The starting design is a 66-residue minibinder that rests a β-sheet and an adjoining helix against a phosphoesterase from Isachenkonia alkalipeptolytica.

Target sequence: MEILEVKNVKIAILGDSHNHLEILDQLHEENRFQGVELILHTGDMCNDGSYLEDLTGIKVIGVKGNADPVYTACESEVVLELEGYKIFLTHGHRYGVKGSNDRLFYRGKEIGADIVVFGHSHIPLTVEEENMLLLNPGSIGFPRGLSKKSYGIVTLGDNIKVDLVEMED

Starting design: QGPLRVAYDDDDYVIAYRPRGRIAIIYVFDRDGNELEQFPVRPEELPEALAAFRAHYLALAEAARQ

In silico complex, binder last:
């Protein structure tokens, strides 16, 4: 009898936290990052991610959003590889994502990304097209429209599994 | 949790920060002691961030005296 071991990497994705540090404290206190090996922060504000890294001890990779000050040291965009997947992390404001995801989609294709992680709209979204996933975790700080505060959990293994999680009011 | 350090104690606002592990948190207070903002920064950003917060709140105070 053979036992197959499958290694899955769990990452958390959040953003548009806009200095709502109390909600980040709450996520930590409620063990929302249990088993998470990496956190991606989509910006607005990138250093809320730095705060979260200090709070949790989990590595955070963040990018600058449109509301981040000029002096913020974070990169504007990041491309990383994890478990054989190429992930493109951007805030999205440079691509007009409040109007359409087309420019972001074509940028992701140009990069050869498997996953494009973005924010800015404060509205969660999961769309797959041409074997590329566009993922917006929504706003953990200040959602828009009828959306609730939200974040994403992504599990990388043989497949990509995405869980968009809504916080209760 | 580091001690609160005052960077600028101006006529209308106090700008301070608290070191915390690998980051610092900037705070802005009014003269009544109400906390108006908190803003995490990396240590290398702190001098420029403090100056930017001071410039903003000095301008706000000047506009209010208008």
């Amino acid at each position: 009898m053979e036992i197959l071991e499958v290694k899955n990497v769990k990452i958390a994705i959040l953003g548009d936290s806009h200095n709502h540090l109390e909600i980040l404290d709450q996520l930590h206190e409620e063990n929302r990052f249990q088993g998470v090996e990496l956190i991606l922060h989509t910006g607005d504000m990138c250093n809320d991610g730095s705060y979260l890294e200090d709070l949790t001890g989990i590595k955070v990779i963040g990018v600058k959003g449109n509301a981040d000050p000029v002096y913020t040291a974070c990169e504007s965009e990041v491309v990383l590889e994890l478990e054989g997947y190429k992930i493109f992390l951007t805030h999205g404001h440079r691509y007009g994502v409040k109007g359409s995801n087309d420019r972001l989609f074509y940028r992701g294709k140009e990069i050869g990304a498997d996953i494009v992680v973005f924010g800015h709209s404060h509205i969660p979204l999961t769309v797959e097209e041409e074997n590329m996933l566009l993922l917006n975790p929504g706003s953990i700080g200040f959602p828009r429209g009828l959306s609730k505060k939200s974040y994403g959990i992504v599990t990388l293994g043989d497949n990509i599994k995405v869980d968009l999680v809504e916080m209760e009011d | 949790q580091g001690p609160l350090r005052v960077a600028y104690d101006d006529d209308d606002y106090v700008i301070a920060y608290r070191p915390r592990g690998r980051i610092a948190i900037i705070y802005v207070f009014d003269r009544d002691g109400n906390e108006l903002e908190q803003f995490p920064v990396r240590p290398e950003e702190l001098p420029e961030a403090l100056a930017a917060f001071r410039a903003h709140y000095l301008a706000l105070a000047e506009a209010a005296r208008q």

The binder's strands cover the target's Leu21, Glu22, Asn47, Ser50, Tyr51 and Asp54, all in helices, while its first helix meets the target loop carrying Tyr71, Thr72 and Ala73. All structures and outcomes described here come from computational predictions assessed at the interface, not from measurement. Each round modifies the baseline, meaning the best design so far.

The first round makes the substitutions I25M/Q38I. The binder's Ile25 packs against the target's Tyr51, and its Gln38 lies on Leu21 while hydrogen bonding to Glu22. Checked in silico, the variant looks like a large downgrade in binding. No reliable pose emerges. Isoleucine cannot make the bond to Glu22, and methionine is more flexible than the branched residue it replaces, so either could contribute.

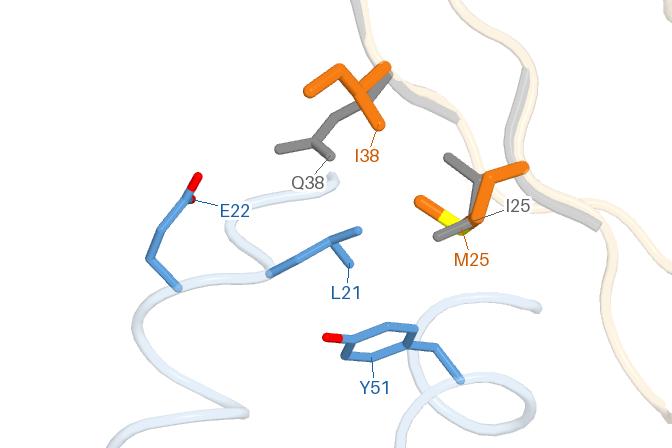
Q38I and I25M laid onto the baseline pose near the target's Leu21, Glu22 and Tyr51, with old side chains gray, new ones orange and target residues blue. In every panel, a dashed line is a polar contact in that particular model; the text counts only contacts that most of the models share.

Next comes I23V/F39H/E45R/A49I. On the binder's sheet, Ile23 touches the target's Ser50 and Tyr51, and Phe39 touches Asn19 and Pro69. On its helix, Glu45 hydrogen bonds to Asn47 and the Ala73 backbone and packs against Tyr71 and Thr72, while Ala49 also meets Tyr71. The variant's predicted affinity comes out far behind the baseline, and its placement is uncertain. Charge reversal at 45 and added bulk at 49 are plausible causes, though neither is isolated here.

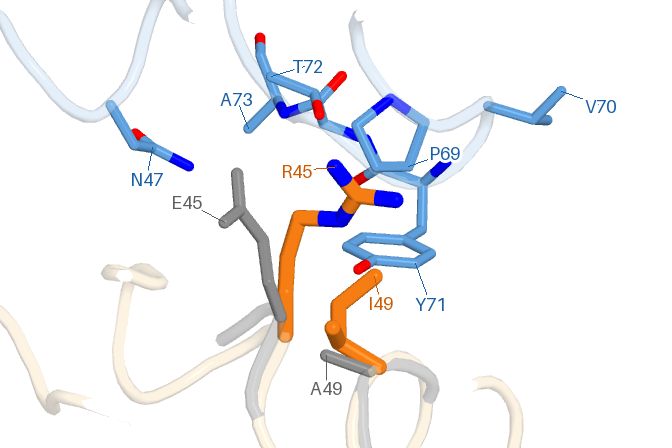
E45R and A49I laid onto the baseline pose beside the target's Asn47, Tyr71, Thr72 and Ala73.

Round three makes Q38N alone, shortening the binder side chain that reaches the target's Leu21 and Glu22. By the model's reckoning, this is a weaker binder than the baseline, and it has no dependable pose. The amide survives but sits one methylene closer to the backbone, which suggests that reach matters as well as polarity.

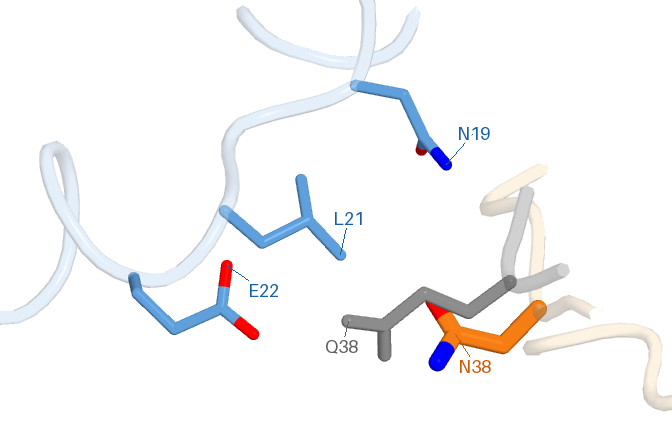
Q38N near the target's Asn19, Leu21 and Glu22.

E45D similarly shortens the binder's glutamate, which links the target's Asn47 to the Ala73 backbone. In silico, the substitution looks like a major loss of binding, and the complex is not confidently modelled. Since the charge is unchanged, the likely explanation is geometric: aspartate may be too short to reach both partners while lying against Tyr71.

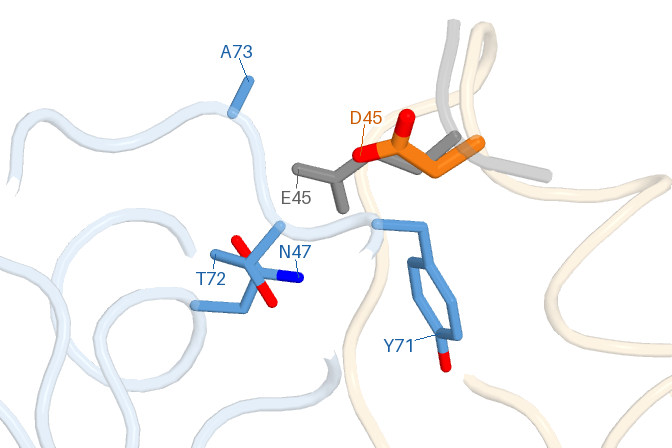
E45D beside the target's Asn47, Tyr71, Thr72 and Ala73.

In R42K/E48D, the binder's Arg42 starts out hydrogen bonded to the target's Asn47, and its Glu48 rests on Tyr71. Computed affinity falls behind the baseline, with no trustworthy pose. Both charges are preserved, but lysine lacks arginine's broad hydrogen-bonding group and aspartate offers less packing surface. Their effects cannot be separated.

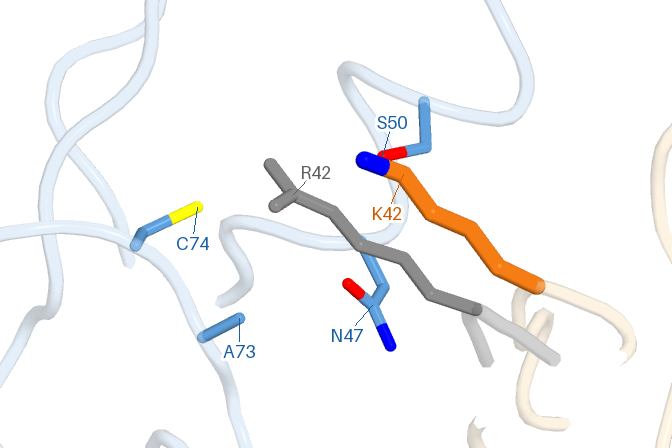
R42K near the target's Asn47, Ser50, Ala73 and Cys74.

Round six introduces R20K/G21D. The binder's Arg20 packs against the target's Tyr51 and forms a salt bridge with Asp54, which Gly21 only grazes. The model rates the variant a weaker binder and cannot place it with confidence. A new carboxylate near Asp54 could be repelled, and replacing glycine could strain the loop, although the lysine may also contribute.

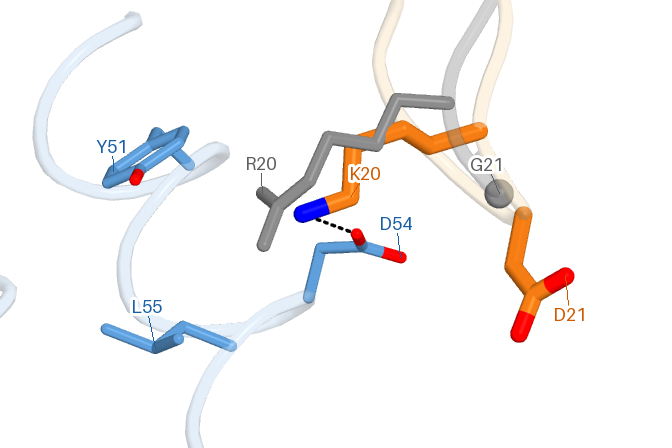
R20K and G21D near the target's Tyr51, Asp54 and Leu55.

P43L/F53H alters the binder's first helix, where Pro43 has no persistent target contact and Phe53 just brushes the target's Tyr71. Checked computationally, the pair looks like an upgrade in binding, and it becomes the baseline. His53 both packs against Tyr71 and hydrogen bonds to it, while Leu43 stays out of contact. The binder's Val41 and Ala52 also come onto Tyr71, and its Arg42 bonds to Ser50. In exchange, its Arg22 loses a backbone bond to Asp54, Gln38 its bond to Glu22, and Phe39 its contact with Asn19. A ring that can hydrogen bond plausibly suits tyrosine, but removing the proline may also help the helix settle.

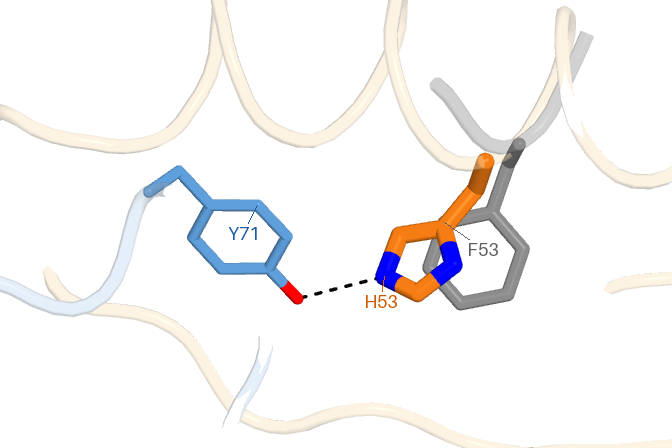
F53H beside the target's Tyr71.

Round eight combines D11P/I23V/E35Q/A52V. The binder's Asp11 and Glu35 make no steady target contact, its Ile23 now touches Ser50, Tyr51 and Asp54, and its Ala52 touches Tyr71. Predicted affinity comes out ahead, and all four substitutions are carried forward. Val23 keeps Ser50 and Tyr51, Val52 stays on Tyr71, and Pro11 and Gln35 remain uninvolved. The binder's Arg22 and Phe39 recover their lost contacts, while Arg20 gives up its salt bridge, Gln38 leaves Leu21, and Glu45 packs less against Ala73. Val52 may fill the space beside Tyr71 better, and shedding two acidic residues may suit an acidic target, but no single substitution can be credited.

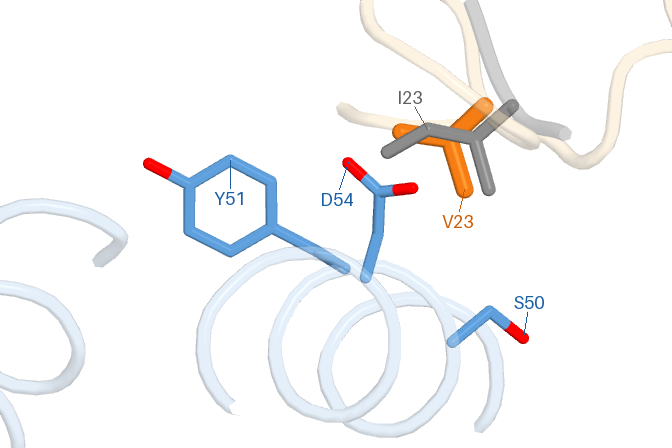
I23V against the target's Ser50, Tyr51 and Asp54.

R20H/V23M follows, with the binder's Arg20 now only skimming the target's Asp54 and its Val23 resting on Ser50 and Tyr51. By the model's reckoning, the variant binds about as well as the baseline, which is retained. His20 packs against Tyr51, and Met23 extends to Asp54. The binder's Gln38 gains backbone-mediated bonds with Asn19 and returns to Leu21, but Ile25 leaves Tyr51 and Phe39 leaves Asn19. These gains and losses appear to cancel.

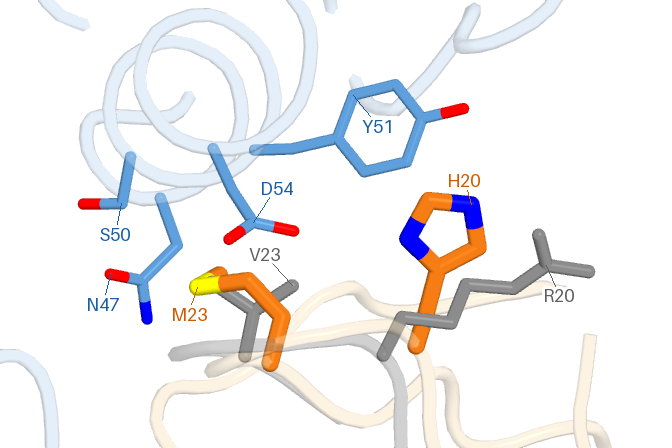
V23M and R20H near the target's Ser50, Tyr51 and Asp54.

Round ten makes E37S, at a binder strand position with no stable target contact. In silico it looks like an improvement in binding, and it joins the baseline. Ser37 makes no lasting contact either. However, the neighbouring Gln38 bonds to the target's Asn19 backbone and packs against Leu21, and Val23 reaches Asp54, while Phe39 loses Asn19. Similar shifts brought no benefit in the previous round, so the contacts alone do not explain the result. Reduced repulsion from the acidic target is one possibility.

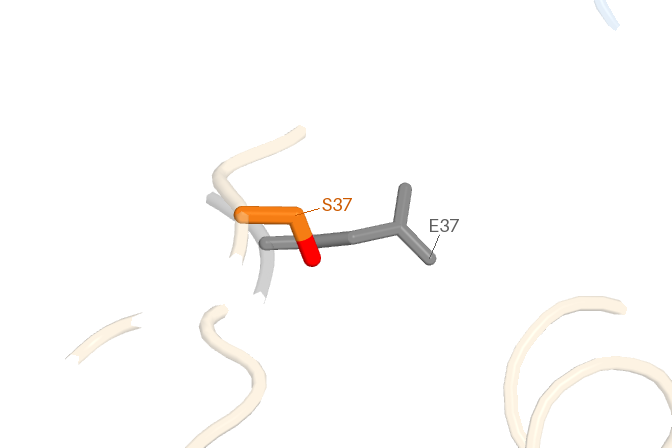
E37S, with no target residue close enough to be drawn.

A55E adds a charge at a binder helix position that likewise does not engage the target. Predicted affinity comes out about even, and the substitution is not adopted. Glu55 forms no steady contact and presumably faces solvent, which suggests that any cost of negative charge depends on location.

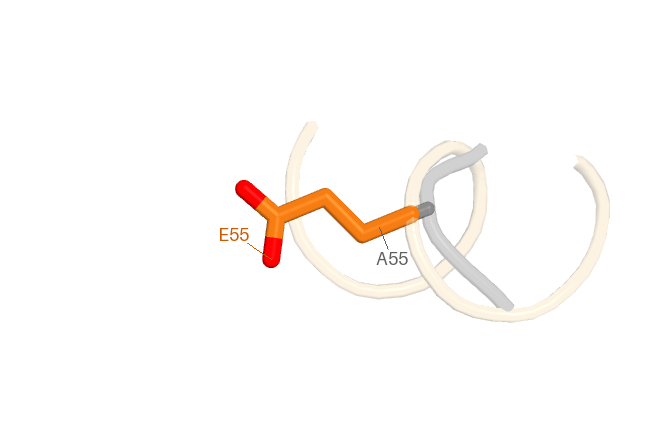
A55E, with no target residue within drawing range.

In P19E/E48S, the binder's Pro19 has no regular partner, whereas its Glu48 packs against the target's Tyr71. The model finds the variant about as good a binder as the baseline, which stands. Glu19 gains no contact, and Ser48 only grazes Tyr71. Packing at 48 therefore seems dispensable here, unless the other substitution compensates.

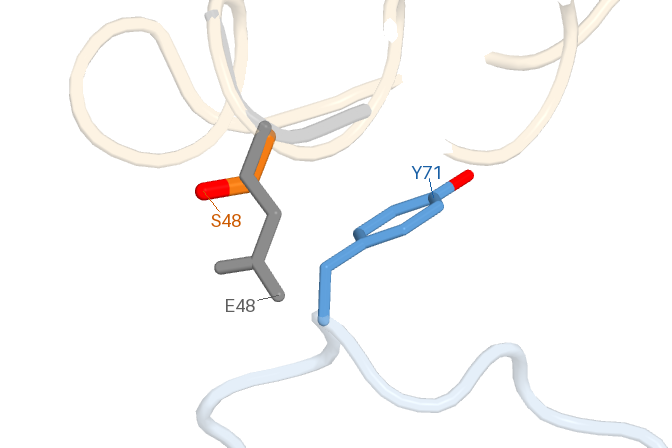
E48S beside the target's Tyr71.

Round thirteen makes A49I alone, enlarging a binder side chain that lies against the target's Tyr71. Checked in silico, it looks like a severe downgrade in binding. Ile49 still touches Tyr71, but the binder's Val41 no longer does. Its Pro40 also loses Asp48, and its Gln38 loses the bond to Glu22, both present in the current baseline. The branched side chain probably crowds the tyrosine and displaces the sheet, which could also account for part of the predicted loss in round two.

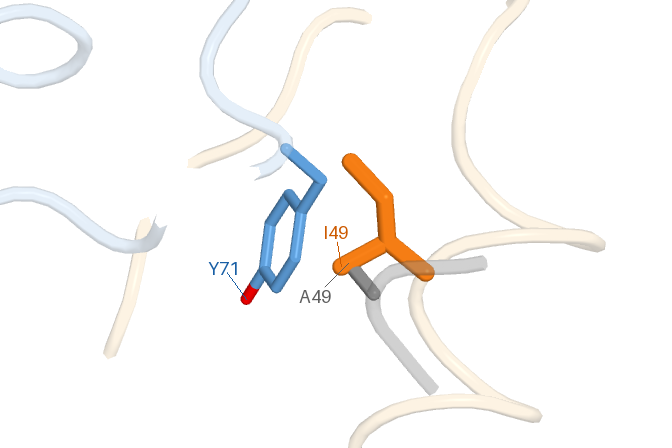
A49I against the target's Tyr71.

V41L/E45Y/A49Y/H53Y enlarges four binder residues that all touch the target's Tyr71. Among them, His53 hydrogen bonds to that tyrosine, and Glu45 to Asn47 and the Ala73 backbone. Computed affinity comes out far behind, and no credible pose is found. Overfilling the space around Tyr71 and removing the carboxylate are both likely liabilities.

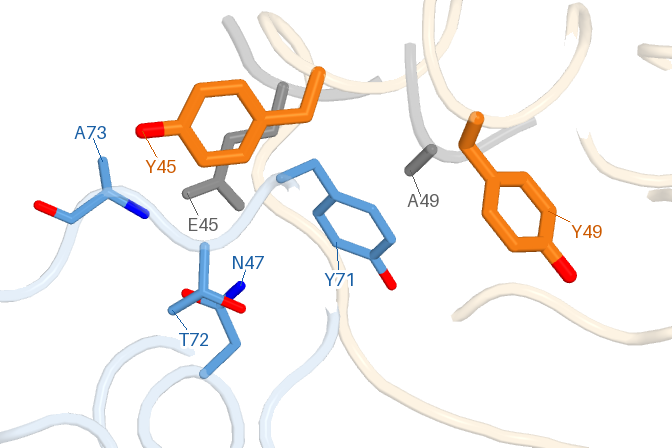
E45Y and A49Y laid onto the baseline pose near the target's Asn47, Tyr71, Thr72 and Ala73.

Round fifteen makes R22Q/V23A/P40N/E45V. The binder's Arg22 bonds through its backbone to the target's Asp54, and Val23 covers Ser50, Tyr51 and Asp54. Pro40 sits among Leu21, Asn47, Asp48 and Tyr51, while Glu45 holds Asn47 and Ala73. By the model's reckoning, this is a much weaker binder, with an unresolved pose. Nonpolar packing is probably reduced at 23 and 40, and valine cannot supply the bonds of Glu45, but the individual costs are unknown.

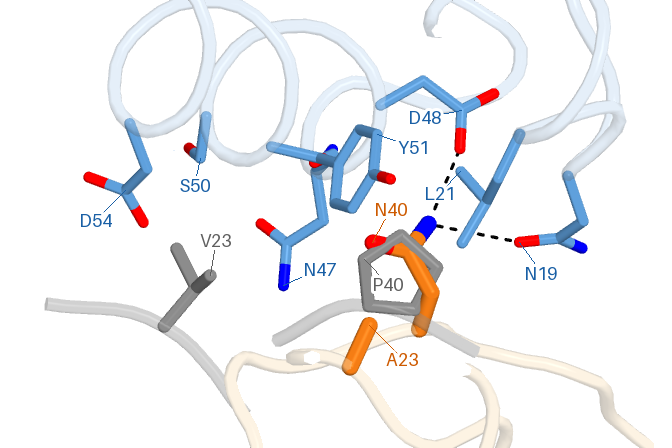
P40N and V23A near the target's Leu21, Asn47, Asp48, Ser50, Tyr51 and Asp54.

V23N puts an amide in place of the binder valine that packs against the target's Ser50, Tyr51 and Asp54. In silico, it looks like a downgrade in binding. Asn23 hydrogen bonds to Ser50 and Asp54 through both side-chain and backbone atoms, yet no longer packs against Tyr51, and the binder's Arg42 loses its bond to Ser50. The new bonds apparently fail to repay the lost nonpolar contact and the cost of stripping water from an amide.

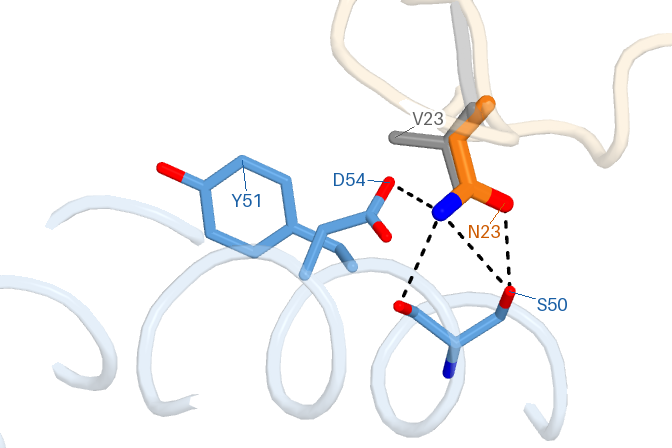
V23N beside the target's Ser50, Tyr51 and Asp54.

The best design overall is the baseline from round ten, carrying D11P/I23V/E35Q/E37S/P43L/A52V/F53H. It has a confidently modelled interface and is predicted to bind far better than the starting design.

Final design: QGPLRVAYDDPDYVIAYRPRGRVAIIYVFDRDGNQLSQFPVRLEELPEALAVHRAHYLALAEAARQ

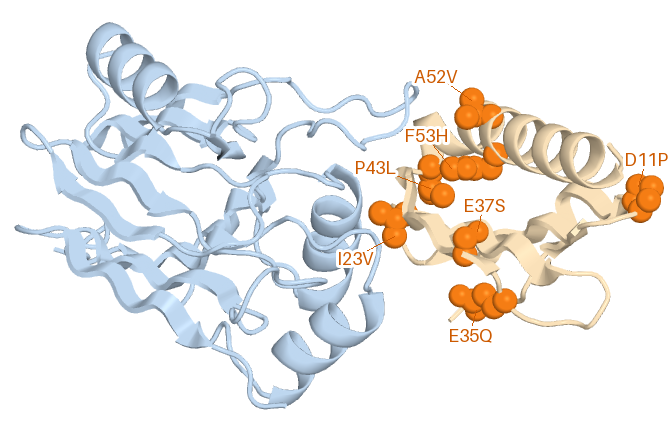
The final complex, with the target pale blue, the binder pale orange and side chains that differ from the start shown as orange spheres.

The predictions favor a binder built around the target's two tyrosines, Tyr51 and Tyr71. The binder covers Tyr51 with Val23, Ile25, Pro40 and Arg20, and position 23 appears to prefer a medium-sized nonpolar side chain. It surrounds Tyr71 with Val41, Glu45, Glu48, Ala49, Val52 and His53. Here the predictions favor a small residue at 49 and leave some freedom at 48. Valine at 52 and a hydrogen-bonding ring at 53 belong to the preferred design, although each arrived with other substitutions.

The polar contacts appear to need full-length side chains: glutamate at binder position 45 for the target's Asn47 and Ala73, and glutamine at 38 for Asn19, Leu21 and Glu22. The binder's Arg42 and the backbone of its Arg22 add bonds to Ser50 and Asp54, and serine is preferred to glutamate at 37, just outside the interface. The predictions argue against shortening 38 or 45, adding bulk at 49, and trading the packing on Tyr51 for extra hydrogen bonds.